User: How does an antibody grip a mostly helical surface where acidic side chains lie among nonpolar ones, with basic residues on the adjoining loops? My target is the bromodomain of BAZ1A (UniProt Q9NRL2), and my binder is an Fv.

Target: GGVHELSAFEQLVVELVRHDDSWPFLKLVSKIQVPDYYDIIKKPIALNIIREKVNKCEYKLASEFIDDIELMFSNCFEYNPRNTSEAKAGTRLQAFFHIQAQKL

Starting Fv: VH: QVQLQESGPGLVKPSQTLSLTCTVSGHSITYGYTWHWIRQHPGKGLEWIGSIYYSGRTEYNPSLKSLVTISADTSKNQFSLKLSSVTAADTAVYYCARGPYTSDNYYMDVWGQGTTVTVSS VL: DIQMTQSPSSVSASVGDRVTITCKASQSISSHVAWYQQKPGKAPEPLISSASHLYSGVPSRFSGSGSGTDFTLTISSLQPEDFATYYCQQANSFPLTFGQGTKLEIK

The two are predicted to dock like this:
Amino acid sequence: GGVHELSAFEQLVVELVRHDDSWPFLKLVSKIQVPDYYDIIKKPIALNIIREKVNKCEYKLASEFIDDIELMFSNCFEYNPRNTSEAKAGTRLQAFFHIQAQKL
Amino acid sequence: QVQLQESGPGLVKPSQTLSLTCTVSGHSITYGYTWHWIRQHPGKGLEWIGSIYYSGRTEYNPSLKSLVTISADTSKNQFSLKLSSVTAADTAVYYCARGPYTSDNYYMDVWGQGTTVTVSS
Amino acid sequence: DIQMTQSPSSVSASVGDRVTITCKASQSISSHVAWYQQKPGKAPEPLISSASHLYSGVPSRFSGSGSGTDFTLTISSLQPEDFATYYCQQANSFPLTFGQGTKLEIK
């Protein structure tokens, strides 16, 4: 999108990063530390990658940006059982995101 | 804009298998969403049939579990419903829908237009 | 399975009226209720998620409230386009279940 749209995407990503529950999502899961992760999750993504894509103007539509963020949460819920700290953090951050995404 | 479109035969004979396909446009089914089939019987409310996650995992209504299969074809950007051994009770409008993949809050934010299926001799 | 009981089954009301529709869950579902509006011959359309969160484009005369087992949908001043059937859905756990519907008719 345009410069205004890119600023809105950047602002939303910053809000997600600053949220207390962002810690499972800041960087890609380490293949060395979690070797089976990439056998289960086929399209890995994280906030640092999404922010870089915003900076490089790679999102043409708001829906593409929203899709990457939803994928990030879905990967979390797919890999992590419901009562893990990661899944609980994902649940809270996703709820925050759904509120913030209404502004787009 | 994301759009969902149901397709399949409108008339099915008893004991046959009902096959429906939902074609998704404007959006890839490999993104992290959950895809649902819901039906609405004549003059009655809505019944959830089942769901398929972007990963291929499925959830089925226990009342239909032995009769229902939901699958996805990512190359065609489609997901499908098969319901075996149909009876007149399976006459309904069938909807496909999308929702976010969540841990505990499975609402549906986009719906198809619906397709009417009649089960009759 | 979680049953969702809507009341009333139907309501006859005039333009400008305030209407409240209730939905009761057979067990606690936190705030995990969605509301849908369905006009004749059309698919359901999302109105509210998470008990009280309006979707973009839904008029502000619609509001939702509740948590646990008791939920309400309120239309503060009915408009002609609001005459439809309304469904609640528990979104908390599988199998997903819907209320029986409330038909809102013009008086």

Reply: It has to cover the nonpolar patches while giving partners to the polar groups it takes out of water. Every structure and binding outcome here is computed rather than measured. Numbering runs sequentially along each chain, without an antibody scheme.

In the starting model, CDR-H1 lies along the target's Asp67 to Ser74 and reaches its Lys43. CDR-H2 gathers around target Glu78, CDR-H3 spans target Phe77 and His98, and VL touches target Ile99. Each round is compared with the reference, the best design so far.

User: What is the binding consequence of VH S103W/VL H53Y?

Reply: VH Ser103 rests against target Phe77 and hydrogen-bonds to Thr91 and, through its backbone, Arg82. VL His53 lies against target Ile99. Predicted binding is enhanced, and this variant becomes the reference. VH Trp103 trades those hydrogen bonds for packing against Phe77 and Arg82, VL Tyr53 covers target Ile99 and Gln102, and VH Tyr107 settles against target His98. The larger rings probably bury more surface, but neither mutation can be credited alone.

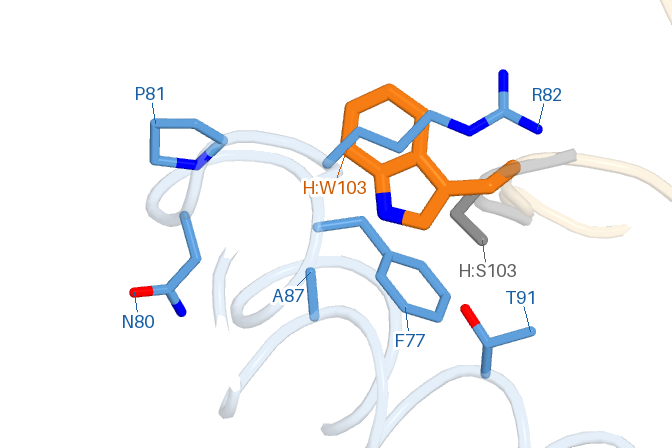
VH S103W, with the old side chain gray, the new one orange and target residues, including Phe77, Arg82 and Thr91, blue. The close-ups each come from a single predicted structure, whose polar contacts are dashed; the text goes by what most predictions agree on, which may be fewer bonds.

User: Does VL S49H make the modelled binder stickier?

Reply: VL Ser49 is a framework residue with no consistent target contact. The variant is predicted to be about equally sticky, so the reference stands. The histidine reaches target His98 and the VL Leu54 backbone bonds to target Gln102, while VH Tyr54 loses its packing with target Glu78. These changes may cancel.

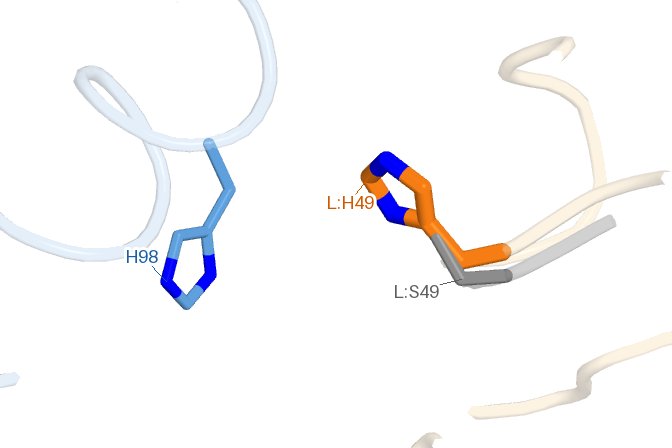
VL S49H beside target His98.

User: Should VL S49A go into affinity maturation?

Reply: This removes the hydroxyl from the same unengaged serine. It is optional, since predicted binding seems unaffected, and the reference keeps serine. Alanine makes no lasting contact either. The salt bridge from VH Arg57 to target Glu78 disappears, as do contacts from VH Pro100 and Tyr107 to target His98, so the contacts do not explain the tie.

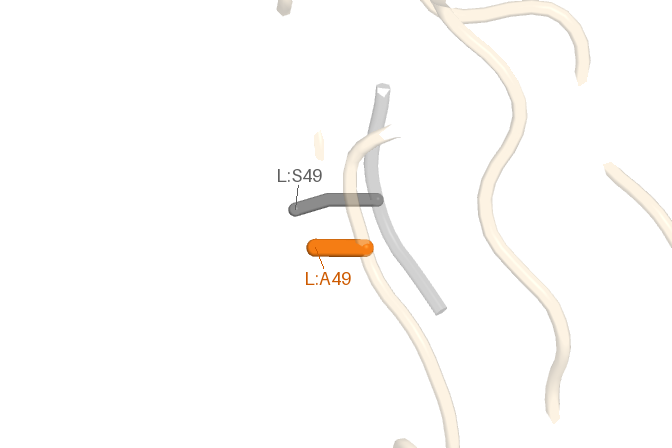
VL S49A, with no target residue near enough to draw.

User: What does VH G32N do to binding?

Reply: VH Gly32 hydrogen-bonds through its backbone to target Ser74. Predicted binding is greatly reduced, and glycine stays. The complex is too uncertain for new contacts to be read. There may be no room for a side chain here, or the loop may need a backbone shape that glycine adopts more easily.

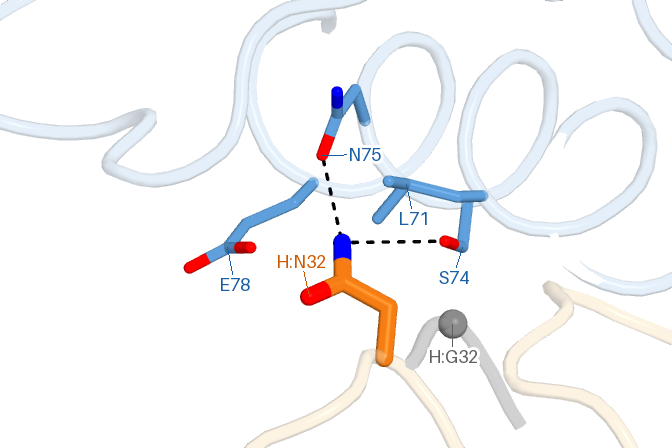
VH G32N with target Leu71, Ser74, Asn75 and Glu78.

User: Is the Fv expected to be stickier with VH Y33H?

Reply: VH Tyr33 lies across target Asp67 and Glu70 and hydrogen-bonds to Asp67. The variant is predicted to be far less sticky and is dropped. No reliable binding arrangement emerges. Histidine is shorter, and plausibly cannot both cover this stretch of helix and reach the carboxylate.

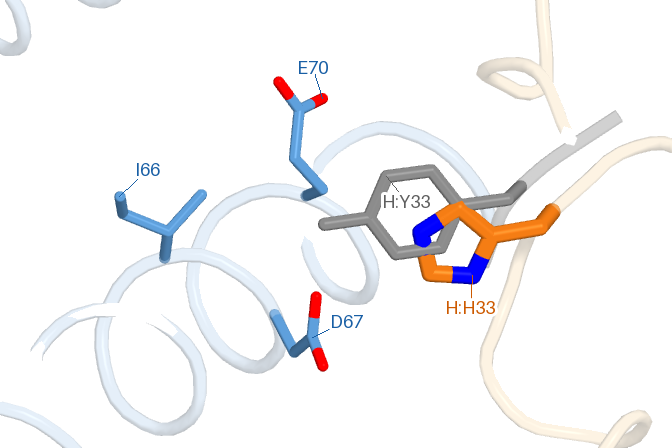
VH Y33H with target Ile66, Asp67 and Glu70.

User: Is VH W103E one to carry forward?

Reply: VH Trp103 leans on target Phe77 and Arg82. The mutation severely undermines predicted binding, so tryptophan remains. Glutamate could in principle pair with the arginine, but the Fv finds no dependable placement. A likely cost is stripping water from a charge next to the phenylalanine ring, a penalty that neutral serine and tryptophan largely escape.

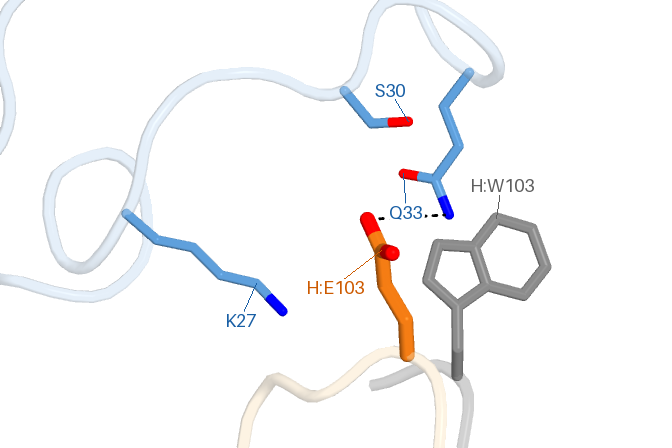
VH W103E, with the old binder laid onto the new pose and target Lys27, Ser30 and Gln33 drawn.

User: How would you summarise the effect of VL S49Y?

Reply: VL Ser49 still has no regular partner on the target. Predicted binding is slightly enhanced, and the tyrosine joins the reference. It hydrogen-bonds to the backbone of target His98, and the VL Leu54 backbone bonds to target Gln102. That second bond also appears with histidine at VL 49, without benefit, so tyrosine's reach to the backbone is the likelier source of the small gain.

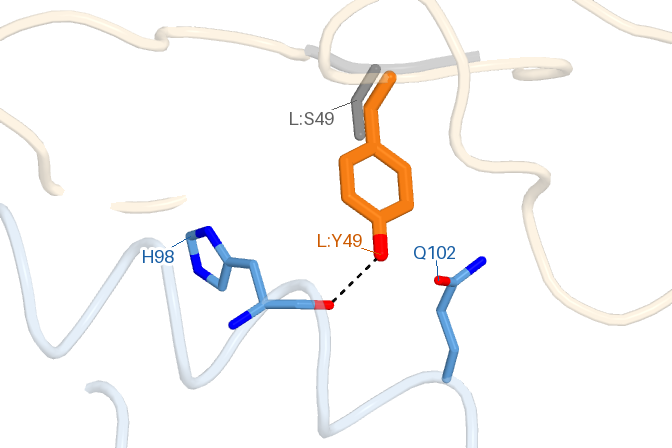
VL S49Y with target His98 and Gln102.

User: Does VH T30E give a stickier binder in the predictions?

Reply: VH Thr30 hydrogen-bonds to target Lys43. The variant is predicted to be less sticky, and the reference is unchanged. Glutamate does form a salt bridge with Lys43, and VH Gln1 and His27 pick up target Ser63. However, VH Tyr33 loses its packing with target Asp67, and VL Tyr53 with target Gln102. Fitting in the long side chain may shift the Fv at a cost greater than the charge pair repays.

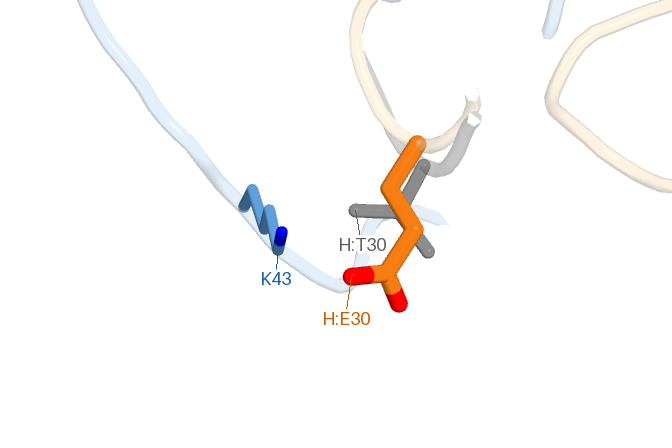
VH T30E beside target Lys43.

User: Does VH Y101L belong in affinity maturation?

Reply: VH Tyr101 nestles against target Ser74, Phe77 and Glu78, hydrogen-bonding to Glu78 and, through its backbone, to Gln94. The mutation sharply undermines predicted binding and is left out. Leucine keeps the Ser74, Phe77 and Gln94 contacts but loses Glu78. VH Tyr54, VH Tyr107 and VL Tyr53 also lose packing, despite some gains elsewhere. This spot seems to need the ring and its hydroxyl, beyond nonpolar bulk alone.

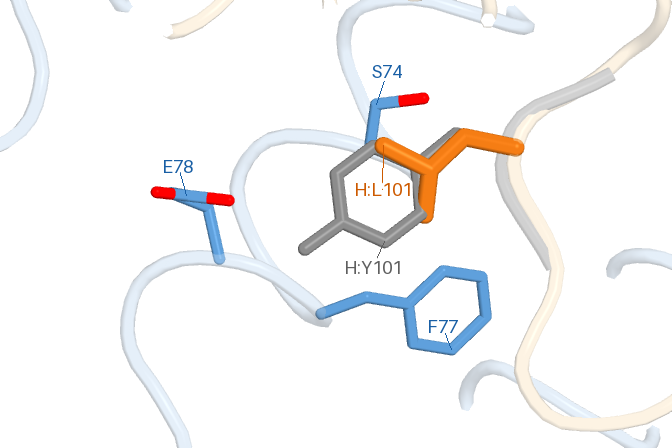
VH Y101L with target Ser74, Phe77 and Glu78.

User: What follows for binding from VH T30S?

Reply: The hydrogen bond from VH Thr30 to target Lys43 is again the contact at stake. Predicted binding is essentially unaltered, so threonine stays. Serine makes the same bond, which suggests that the methyl group matters little. Target Asp67 gains packing from VH His27 and a salt bridge from VH Arg98, with no evident benefit.

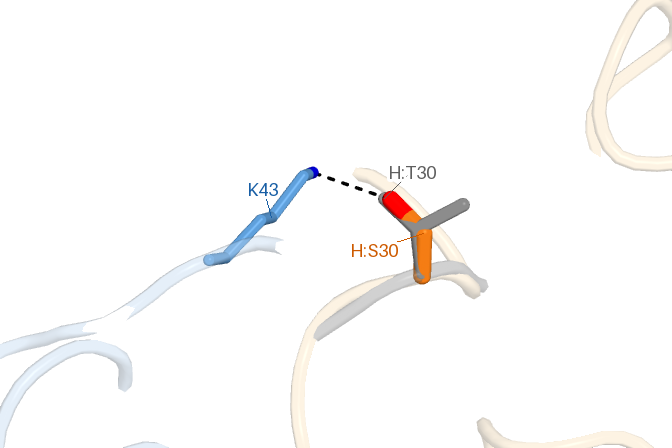
VH T30S beside target Lys43.

User: Would VH T30D make the modelled Fv stickier?

Reply: This replaces VH Thr30, the neutral partner of target Lys43, with a short acid. Yes, it is predicted to be stickier, and it becomes the reference. Aspartate forms a salt bridge with Lys43. VH Tyr31 leaves target Asp67 for Lys43 and a hydrogen bond to Asp68, VH His27 presses against Asp67, and VH Gly32 loses its bond to target Ser74. Since glutamate also makes the salt bridge and fares worse, length probably decides whether the charge fits comfortably.

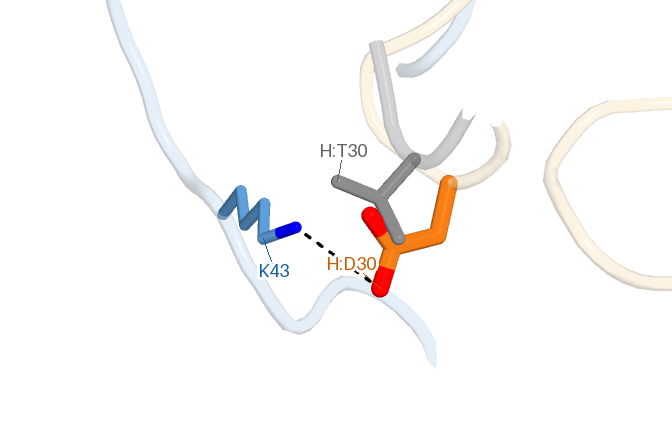
VH T30D beside target Lys43.

User: Should VL Y49H be taken forward?

Reply: In the current reference, VL Tyr49 lies against target His98 and bonds to its backbone. The mutation is optional, as predicted binding seems unaffected, and tyrosine is retained. Histidine keeps the packing without the bond, while VH Tyr31 regains target Asp67. Any advantage of tyrosine here therefore looks small.

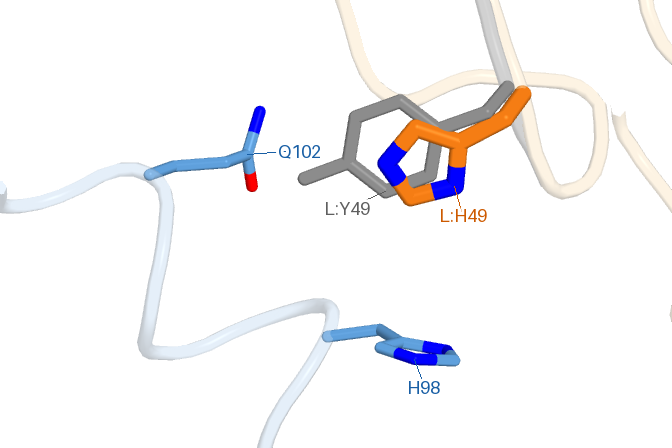
VL Y49H with target His98 and Gln102.

User: What is the binding consequence of VH Y31M/W103S?

Reply: VH Tyr31 touches target Lys43 and Leu71 and bonds to Asp68, while VH Trp103 covers target Phe77 and Arg82. Predicted binding is about unaltered, and the reference holds. Methionine preserves the packing but not the bond. Serine touches Phe77 and bonds to target Thr91. Elsewhere, VH Tyr101 gains a bond to the target's Glu78 backbone, while VH Thr102 loses target Gln94 and VL Tyr53 loses target Gln102. Tryptophan appears dispensable in this setting, although the two mutations could be offsetting each other.

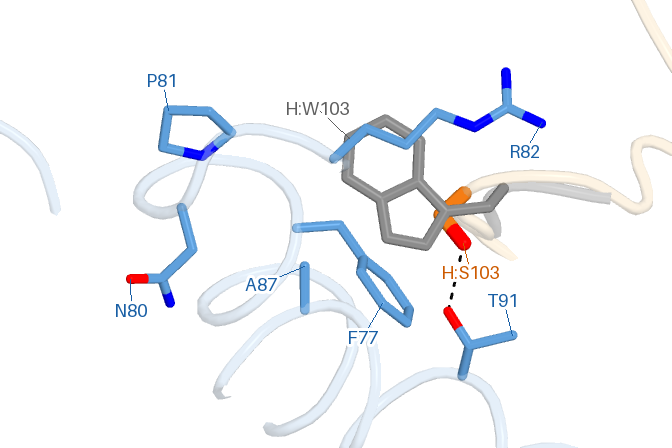
VH W103S with target Phe77, Arg82 and Thr91.

User: Is VH H27M expected to make the binder stickier?

Reply: VH His27 rests on target Asp67 and hydrogen-bonds to it. The variant is predicted to be about equally sticky, so histidine stays. Methionine only grazes Asp67. VH Tyr31 moves from target Lys43 to Asp67, and the backbone bond to target Ser74 passes from VH Tyr33 to VH Gly32. The neighbouring residues may be compensating.

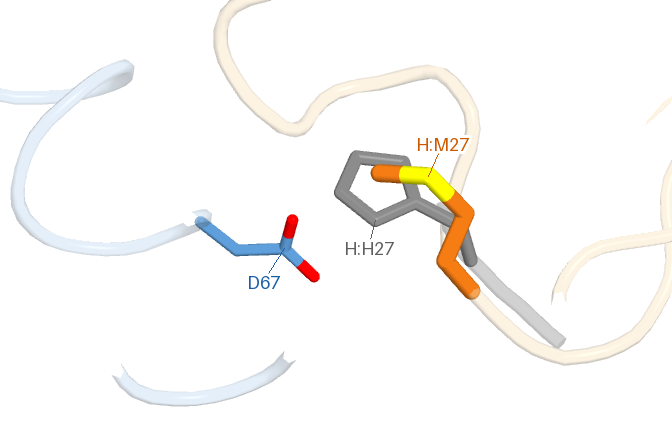
VH H27M beside target Asp67.

User: Which design comes out best overall?

Reply: It is the one carrying VH T30D/S103W and VL S49Y/H53Y. Its predicted binding is far better than that of the starting Fv, and its interface is modelled with confidence.

Final Fv: VH: QVQLQESGPGLVKPSQTLSLTCTVSGHSIDYGYTWHWIRQHPGKGLEWIGSIYYSGRTEYNPSLKSLVTISADTSKNQFSLKLSSVTAADTAVYYCARGPYTWDNYYMDVWGQGTTVTVSS VL: DIQMTQSPSSVSASVGDRVTITCKASQSISSHVAWYQQKPGKAPEPLIYSASYLYSGVPSRFSGSGSGTDFTLTISSLQPEDFATYYCQQANSFPLTFGQGTKLEIK

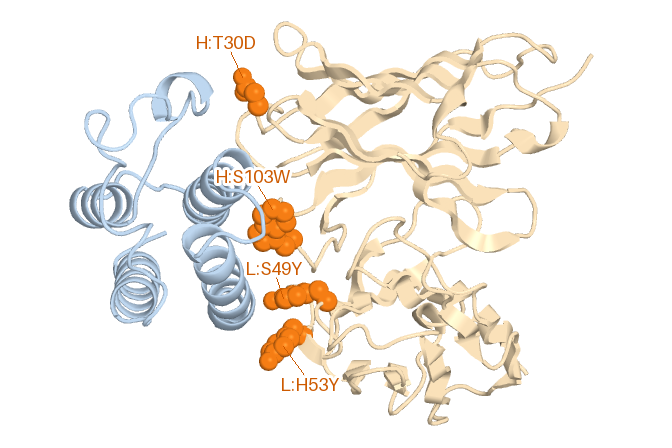
The whole final complex, with the target pale blue, the binder pale orange and the side chains that differ from the start as orange spheres.

User: What does this target want from a binder?

Reply: The predictions favor tyrosines that cover the helix while bonding to its acids: VH Tyr33 at target Asp67 and Glu70, and VH Tyr101 at target Phe77 and Glu78. VH Tyr54, Ser55 and Arg57 also surround Glu78, though no mutation tests them. The models prefer glycine at VH 32 and a short acid, aspartate, at VH 30 facing target Lys43.

They also favor VH Trp103 and VL Tyr53 as a pair, over target Phe77 and Ile99 respectively, although serine serves at VH 103 alongside VH Met31. VH 27 accepts methionine, and VL 49 is tolerant, with at most a slight preference for tyrosine.

They disfavor asparagine at VH 32, histidine at VH 33, leucine at VH 101 and glutamate at VH 30 or 103. An opposite charge nearby seems to help only when the side chain also fits the space.